The target was a CipC-like antibiotic response protein from Agaricomycetes.

Target sequence: MTFFQRNSEPATAWDTYQTTEHKSSLSHELIAAAAAFEGAKAYGKHVEEYGKPESHEKAREIFAAGAGAFIDHEIETRGLNALDKEKAKRQATKHFDDTYTF

Starting minibinder: HHGKPRLSKKEYREYRKLIDKMRDTALDLTELLEKRGKISASQAEEAVEYVASAVEAFEKGDKESGVIALRMLVHAVEKLYLIKGQ

Modelled complex:
């Protein structure tokens, strides 16, 4: 098995979802990616301070807190309608789950 | 090719900022994890190639490739941070 799959399920899954949703807004895709990045950084920071989380569920909670904080900040500062706030959070969370399914 | 919708100049700049941050983070994590023995040299090489491929896709300038690049880089960063926590 390759360590990184170029035409991997994460890229394909997002591409399929995006074909349906992406027509509505490009800013949602950028915000979702940025939120996922911030969630991953929050996870990394937690690991440095406290070590490995107890479970995948705890790892997801740490990630989701960081991603959610970013999205809340963006809505507040950009004055965006909350139309796709939940879509952005779902996209970021789905991406995290898809990356590490067993 | 030329038939796909293009990123606007503003969109490209916004995407580029995030792409660059994620690329740099993924490469830094790759180096760190290899040095700590958490990934092999072969795995580090795959990570570098994967990240480079994402940036190359983004530089095509069309919307679809830009989103694919964002997804690839998020995937790389998430995977590398999860390995760091093991």
């Amino acid at each position: 098995m390759t360590f990184f799959q170029r035409n991997s399920e994460p890229a394909t899954a997002w591409d399929t979802y995006q074909t349906t949703e992406h027509k509505s807004s490009l800013s949602h895709e950028l915000i979702a990616a940025a939120a996922a990045f911030e969630g991953a950084k929050a996870y990394g920071k937690h690991v440095e301070e406290y070590g490995k989380p107890e479970s995948h569920e705890k790892a997801r909670e740490i990630f989701a807190a960081g991603a959610g904080a970013f999205i809340d900040h963006e809505i507040e500062t950009r004055g965006l309608n909350a139309l796709d706030k939940e879509k952005a959070k779902r996209q970021a969370t789905k991406h995290f789950d898809d990356t590490y399914t067993f | 090719h030329h038939g796909k919708p293009r990123l606007s100049k503003k969109e490209y700049r916004e995407y580029r900022k995030l792409i660059d941050k994620m690329r740099d983070t993924a490469l830094d994590l790759t180096e760190l994890l290899e040095k700590r023995g958490k990934i092999s040299a072969s795995q580090a090489e795959e990570a570098v190639e994967y990240v480079a491929s994402a940036v190359e896709a983004f530089e095509k300038g069309d919307k679809e490739s830009g989103v694919i690049a964002l997804r690839m880089l998020v995937h790389a960063v998430e995977k590398l941070y999860l390995i760091k926590g093991q």

Every structure and binding outcome described here was predicted by computation, and none was measured.

## Design 1: V77L

The reading on V77L was a large loss in predicted affinity. In the starting design, V77 of the binder's third helix rested against target F37, and with leucine there the complex could not be modelled with confidence. The longer side chain may have overfilled a snug space, although no reliable pose was available to show it. The starting design remained the incumbent, the best so far.

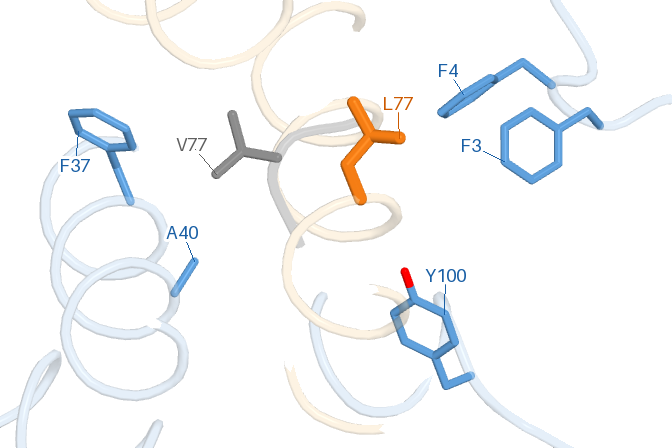
V77L laid onto the earlier pose near target F3, F4, F37, A40 and Y100, with the old side chain gray, the new one orange and target residues blue. These views use one predicted model apiece and draw its polar contacts as dashes; the text follows the consensus of the predictions, so the two can differ.

## Design 2: E78D

Put simply, E78D was predicted to make the binder hold the target far less tightly. Binder E78, also on helix 3, had lain against target F63, H95, F96 and T99 and hydrogen-bonded to T99. Aspartate instead bonded to H95 and touched Y100, while binder H75 lost its own bond to T99. With the same charge on a shorter stem, it probably offered too little reach and nonpolar surface for this aromatic pocket. The substitution was dropped.

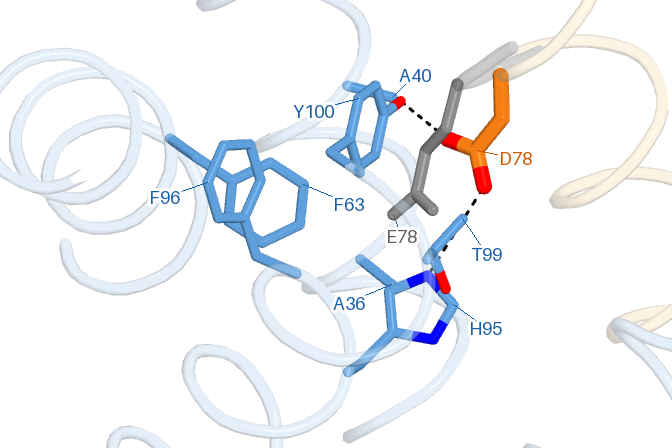
E78D among target F63, H95, F96, T99 and Y100.

## Design 3: I83F

For the I83F variant, binding was expected to be much weaker than the incumbent's. I83, near the end of binder helix 3, had packed against F3 at the target's N-terminus. Phenylalanine left no trustworthy pose. Aromatic rings often pair well, but this one may have been too bulky for a site where several binder residues already surrounded F3. Isoleucine stayed.

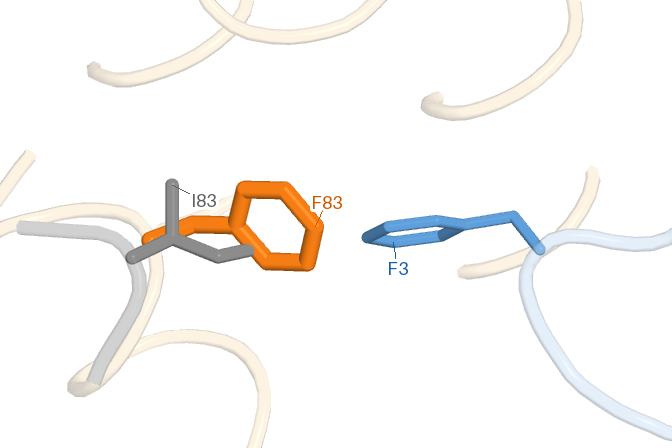
I83F beside target F3.

## Design 4: A47Y

Once A47Y was introduced, binding was expected to fall sharply relative to the incumbent. The methyl group of A47, on binder helix 2, had touched target F4, and the tyrosine variant could not be placed reliably on the target. A plausible inference was that the small residue left room for F4 and the new ring took that room away. Alanine was retained.

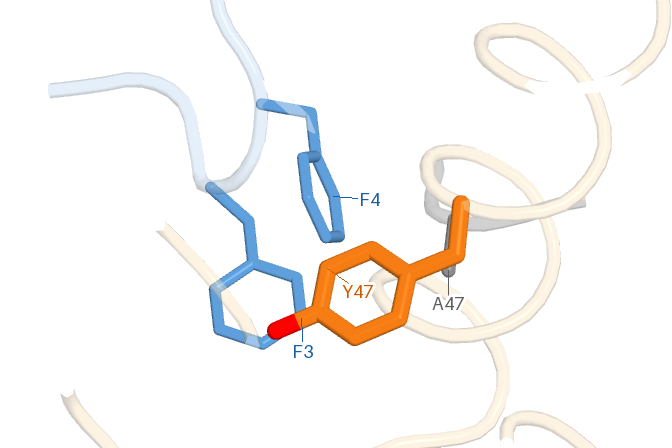
A47Y laid onto the earlier pose beside target F3 and F4.

## Design 5: L82I

The assessment of L82I was a probable gain in predicted affinity. On binder helix 3, leucine had contacted target Y43, F96 and Y100. Isoleucine kept F96 and Y100 but exchanged Y43 for T99. Nearby, binder M72 reached target P10 and binder H75 settled against target H95, while binder R71 and V74 lost touch with H95.

The two side chains are isomers, so the gain presumably came from shape, with branching closer to the backbone suiting this part of the target. This design became the incumbent.

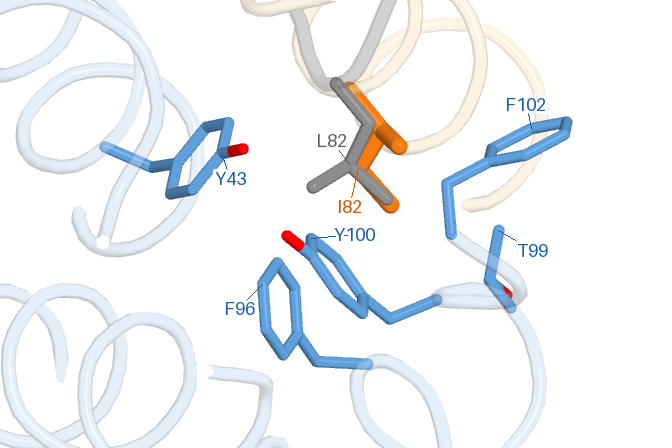
L82I among target Y43, F96, T99, Y100 and F102.

## Design 6: K4I

In plain terms, K4I was predicted to loosen the binder's grip. Position 4, in the binder's N-terminal loop, made no persistent target contact as either lysine or isoleucine. Elsewhere, binder Y15 and K63 came away from target L26, and Y15 moved its hydrogen bond to target S27. The local contacts did not explain the loss, which may have been indirect, and the substitution was set aside.

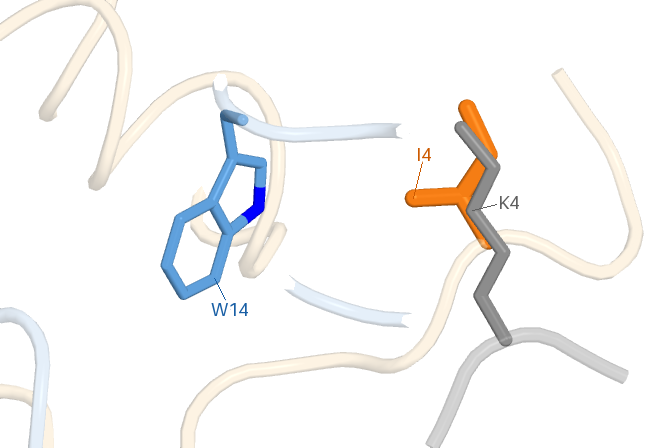
K4I shown with target W14.

## Design 7: Y81W

With Y81W, the expected binding was far weaker than that of the incumbent. Y81 of binder helix 3 had lain across A40, K41 and G44 of a target helix, where alanine and glycine leave a shallow surface suited to a flat ring. Tryptophan kept K41 and G44 but lost A40, and binder H75 stopped packing against target H95. The broader indole probably could not seat as closely. Tyrosine was kept.

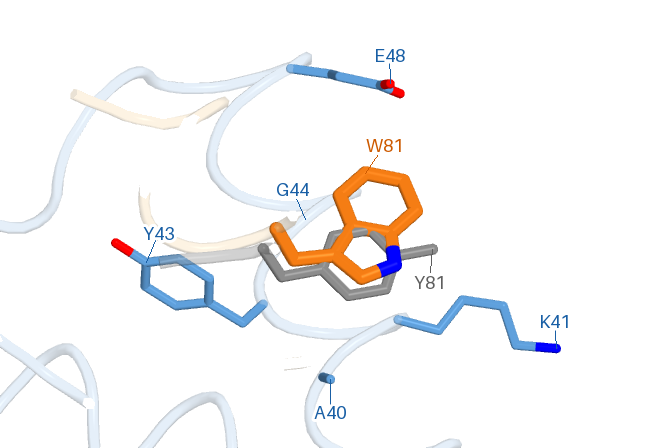
Y81W against target A40, K41, Y43, G44 and E48.

## Design 8: L70I

With L70I in place, binding was expected to decrease steeply from the incumbent's level. L70, on binder helix 3, had contacted target L30 and A33, whereas isoleucine touched only A33. Binder M72 also lost target P10. The same exchange of isomers had helped at position 82, but here the site seemed to need leucine's more distant fork to meet L30. The incumbent was unchanged.

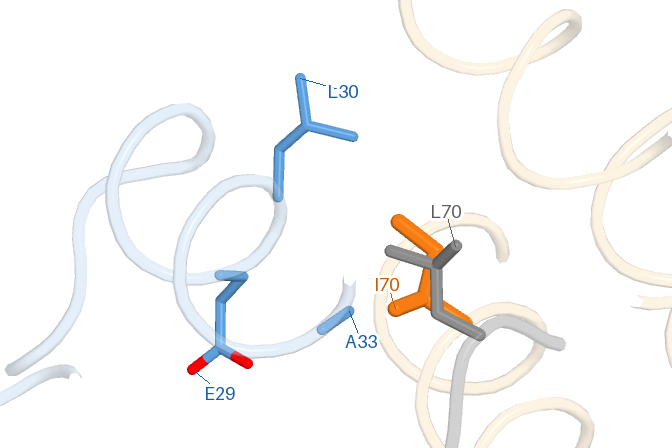
L70I near target E29, L30 and A33.

## Design 9: E78I

The reading on E78I was a likely rise in predicted affinity. In the incumbent, binder E78 hydrogen-bonded to target H95 and leaned on F96. Isoleucine gave up that bond and packed against F63, H95, F96 and T99. Binder R71 and V74 regained target H95, and R71 also reached target Y17.

Burying a carboxylate costs favorable interactions with water, so a hydrocarbon that filled this largely aromatic pocket was probably worth more than the hydrogen bond. The new incumbent carried L82I+E78I.

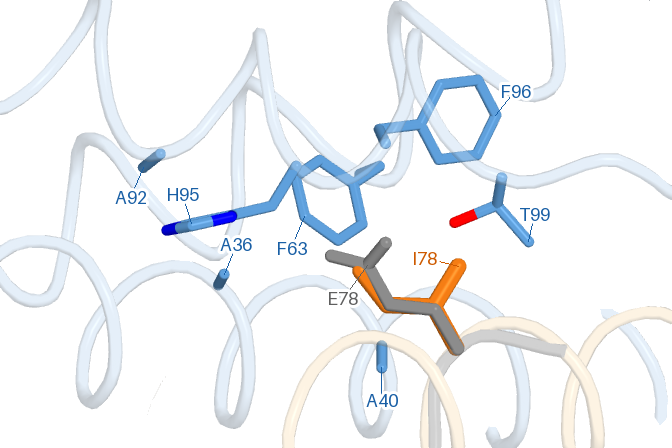
E78I among target A36, A40, F63, A92, H95, F96 and T99.

## Design 10: Y15W

Put simply, Y15W was predicted to leave the binder sticking about as tightly as before. Y15, on binder helix 1, had packed against target L26 and L30 and hydrogen-bonded to the L26 backbone. Tryptophan lost the bond but still covered both leucines, which suggested that either ring supplied the nonpolar surface that mattered. With no clear advantage, it was not carried forward.

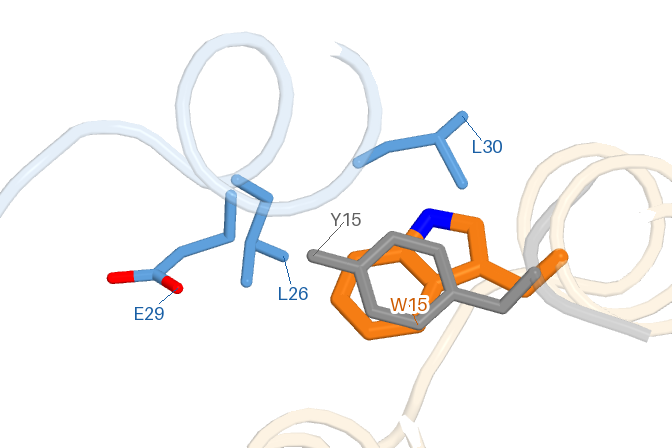
Y15W beside target L26, E29 and L30.

## Design 11: K79R

For the K79R variant, binding was expected to be on par with the incumbent's. K79 of binder helix 3 had hydrogen-bonded to the backbone of target F3 while lying along F3, F4 and T99. Arginine preserved all of this except the T99 contact. Both residues carry a hydrogen-bond donor on a long aliphatic stem, which probably made them interchangeable. Lysine remained.

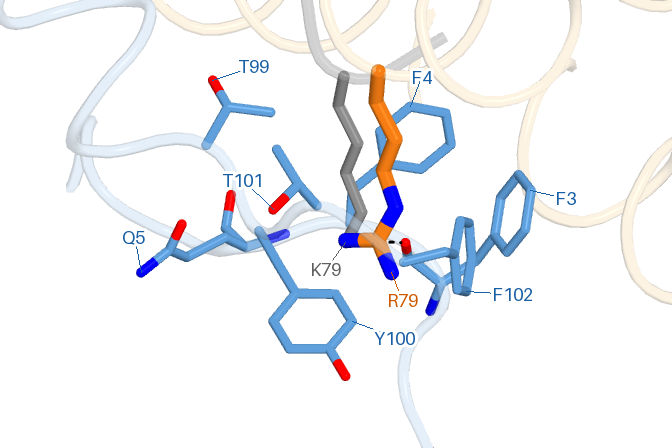
K79R near target F3, F4, Q5 and T99.

## Design 12: L70K

Once L70K was made, binding was expected to decrease relative to the incumbent. The binder's new lysine kept target A33 and formed a salt bridge with target E29, but it lost L30. Binder L7 also left target L26, and binder Y15 lost its bond to that residue's backbone. Both replacements for L70 had thus given up L30, and the ion pair apparently did not repay the missing hydrophobic packing. Leucine was retained.

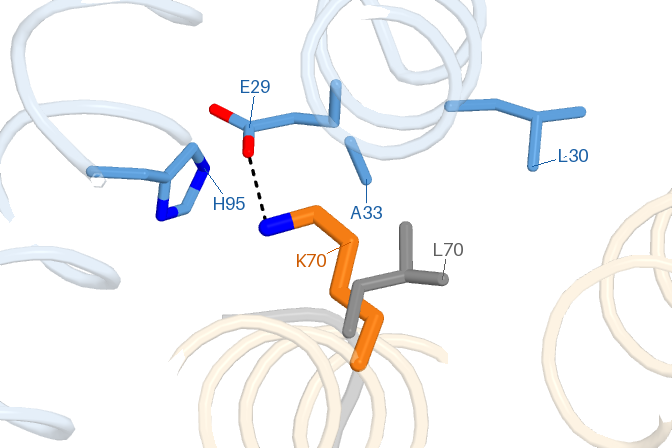
L70K among target E29, L30, A33 and H95.

## Design 13: M22I

The assessment of M22I was a heavy loss in predicted affinity. M22, on binder helix 1, had packed against target F37. Isoleucine kept F37 and added L30 and A34, yet binder E14 lost target L30, Y15 lost its bond to target L26, and I68 lost target P10. A rigid, branched residue in place of flexible methionine may have disturbed the seating of the helices, so that a wider local footprint came at the expense of the whole. The substitution was discarded.

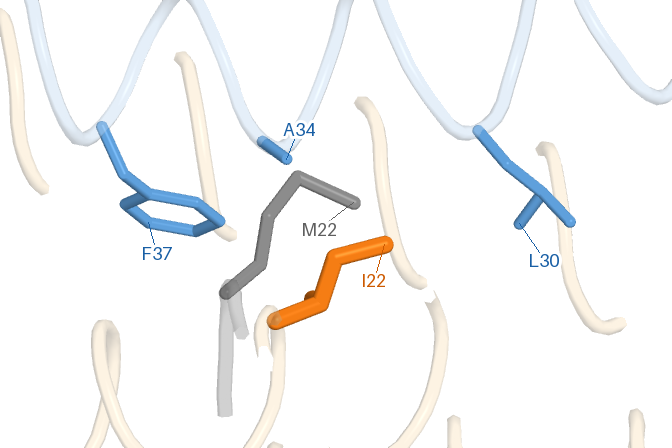
M22I near target L30, A34 and F37, with the old binder laid onto the new pose.

## Design 14: E14G

In short, E14G was predicted to leave the binder's hold essentially unchanged. E14 of binder helix 1 had rested on target L30, which glycine only grazed. That contact seemed dispensable, perhaps because binder Y15, L18 and L70 also covered L30. The incumbent stood.

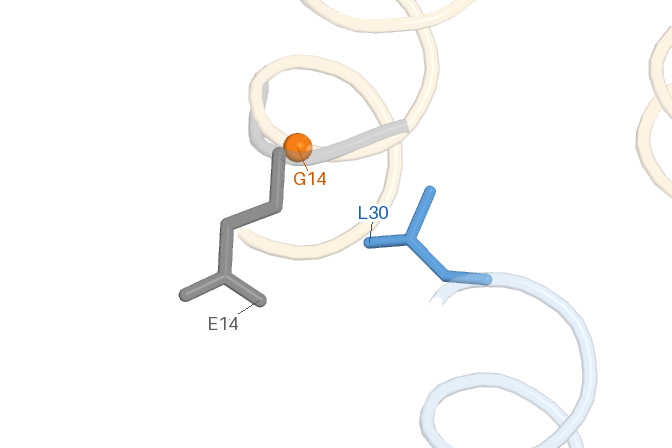
E14G beside target L30.

## Design 15: V74I

With V74I, the expected binding was about equal to the incumbent's. Valine and isoleucine at this position on binder helix 3 both contacted target A36, F37 and H95. The site appeared to have room for the extra carbon but offered it no new partner. Valine was kept.

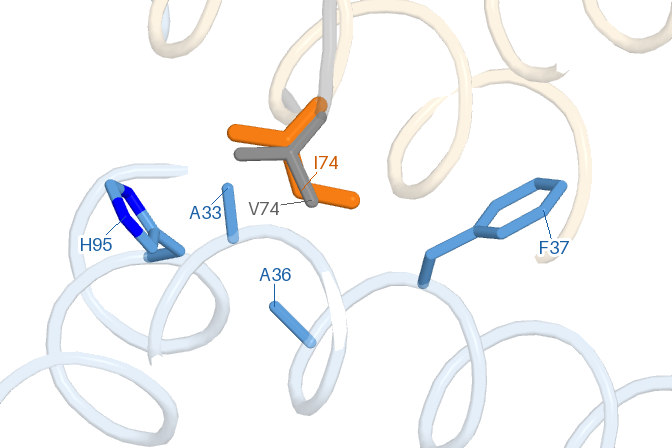
V74I among target A33, A36, F37 and H95.

## Design 16: A76Y

After the A76Y substitution, binding was expected to stay level with the incumbent. A76, on binder helix 3, had touched target F4, but tyrosine found no lasting target contact. The pose shifted, and binder Q43 and A47 lost target F3 and F4, respectively. The contacts did not explain why this rearrangement cost so little. The substitution was not adopted.

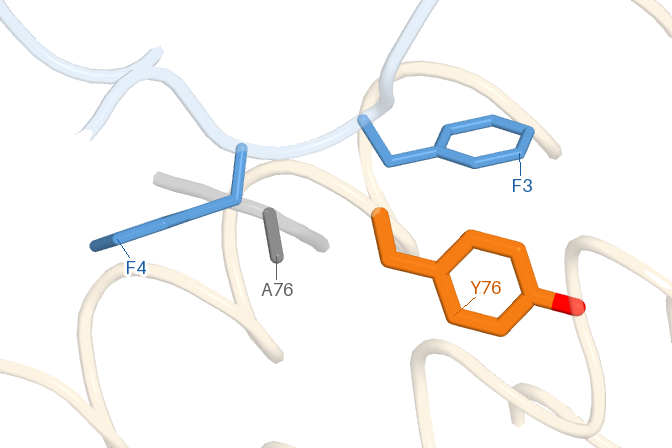
A76Y near target F3 and F4.

## Design 17: I78V

The reading on I78V was a probable decline in predicted affinity. Valine at binder position 78 still touched target F63 and T99 but no longer reached H95 or F96. Binder R71 also lost its packing on H95, and binder H75 its hydrogen bond to it. Like the earlier step from glutamate to aspartate, shortening the side chain probably left the pocket underfilled. Isoleucine stayed.

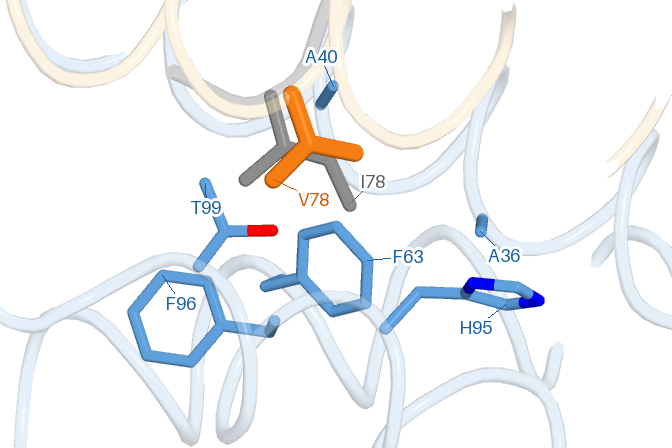
I78V among target A36, A40, F63, H95, F96 and T99.

## What the predictions favored

The best design overall was design 9, carrying L82I+E78I. It had a confidently modelled interface and was predicted to bind far better than the starting design.

Final sequence: HHGKPRLSKKEYREYRKLIDKMRDTALDLTELLEKRGKISASQAEEAVEYVASAVEAFEKGDKESGVIALRMLVHAVIKLYIIKGQ

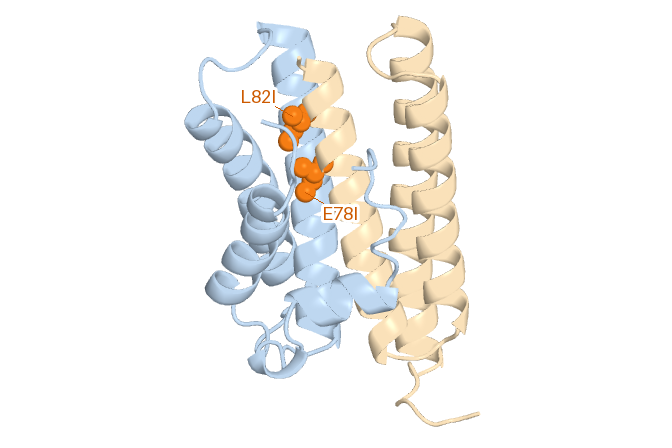
The final complex, with the target pale blue, the binder pale orange and the side chains that differ from the start as orange spheres.

The predictions favored a closely fitted, mostly nonpolar face on binder helix 3. Position 78 did best with isoleucine filling the pocket of target F63, H95, F96 and T99, and position 82 preferred isoleucine to leucine, finishing against target Y43 and F102. Leucine was favored at 70 against target L30 and A33, and tyrosine at 81 over target A40, K41 and G44. Target F37 was best met by binder V77 and flexible M22, and target F3 and F4 by binder I83 and small A47.

There was more latitude at binder position 15, which accepted tyrosine or tryptophan, at 74, which accepted valine or isoleucine, and at 79, where lysine or arginine could bond to the target F3 backbone. Positions 14 and 76 also tolerated the changes tried.

The predictions argued against added bulk at binder positions 47, 77, 81 and 83, isoleucine at 4, 22 or 70, a short or acidic side chain at 78, and trading the hydrophobic contact at 70 for a salt bridge.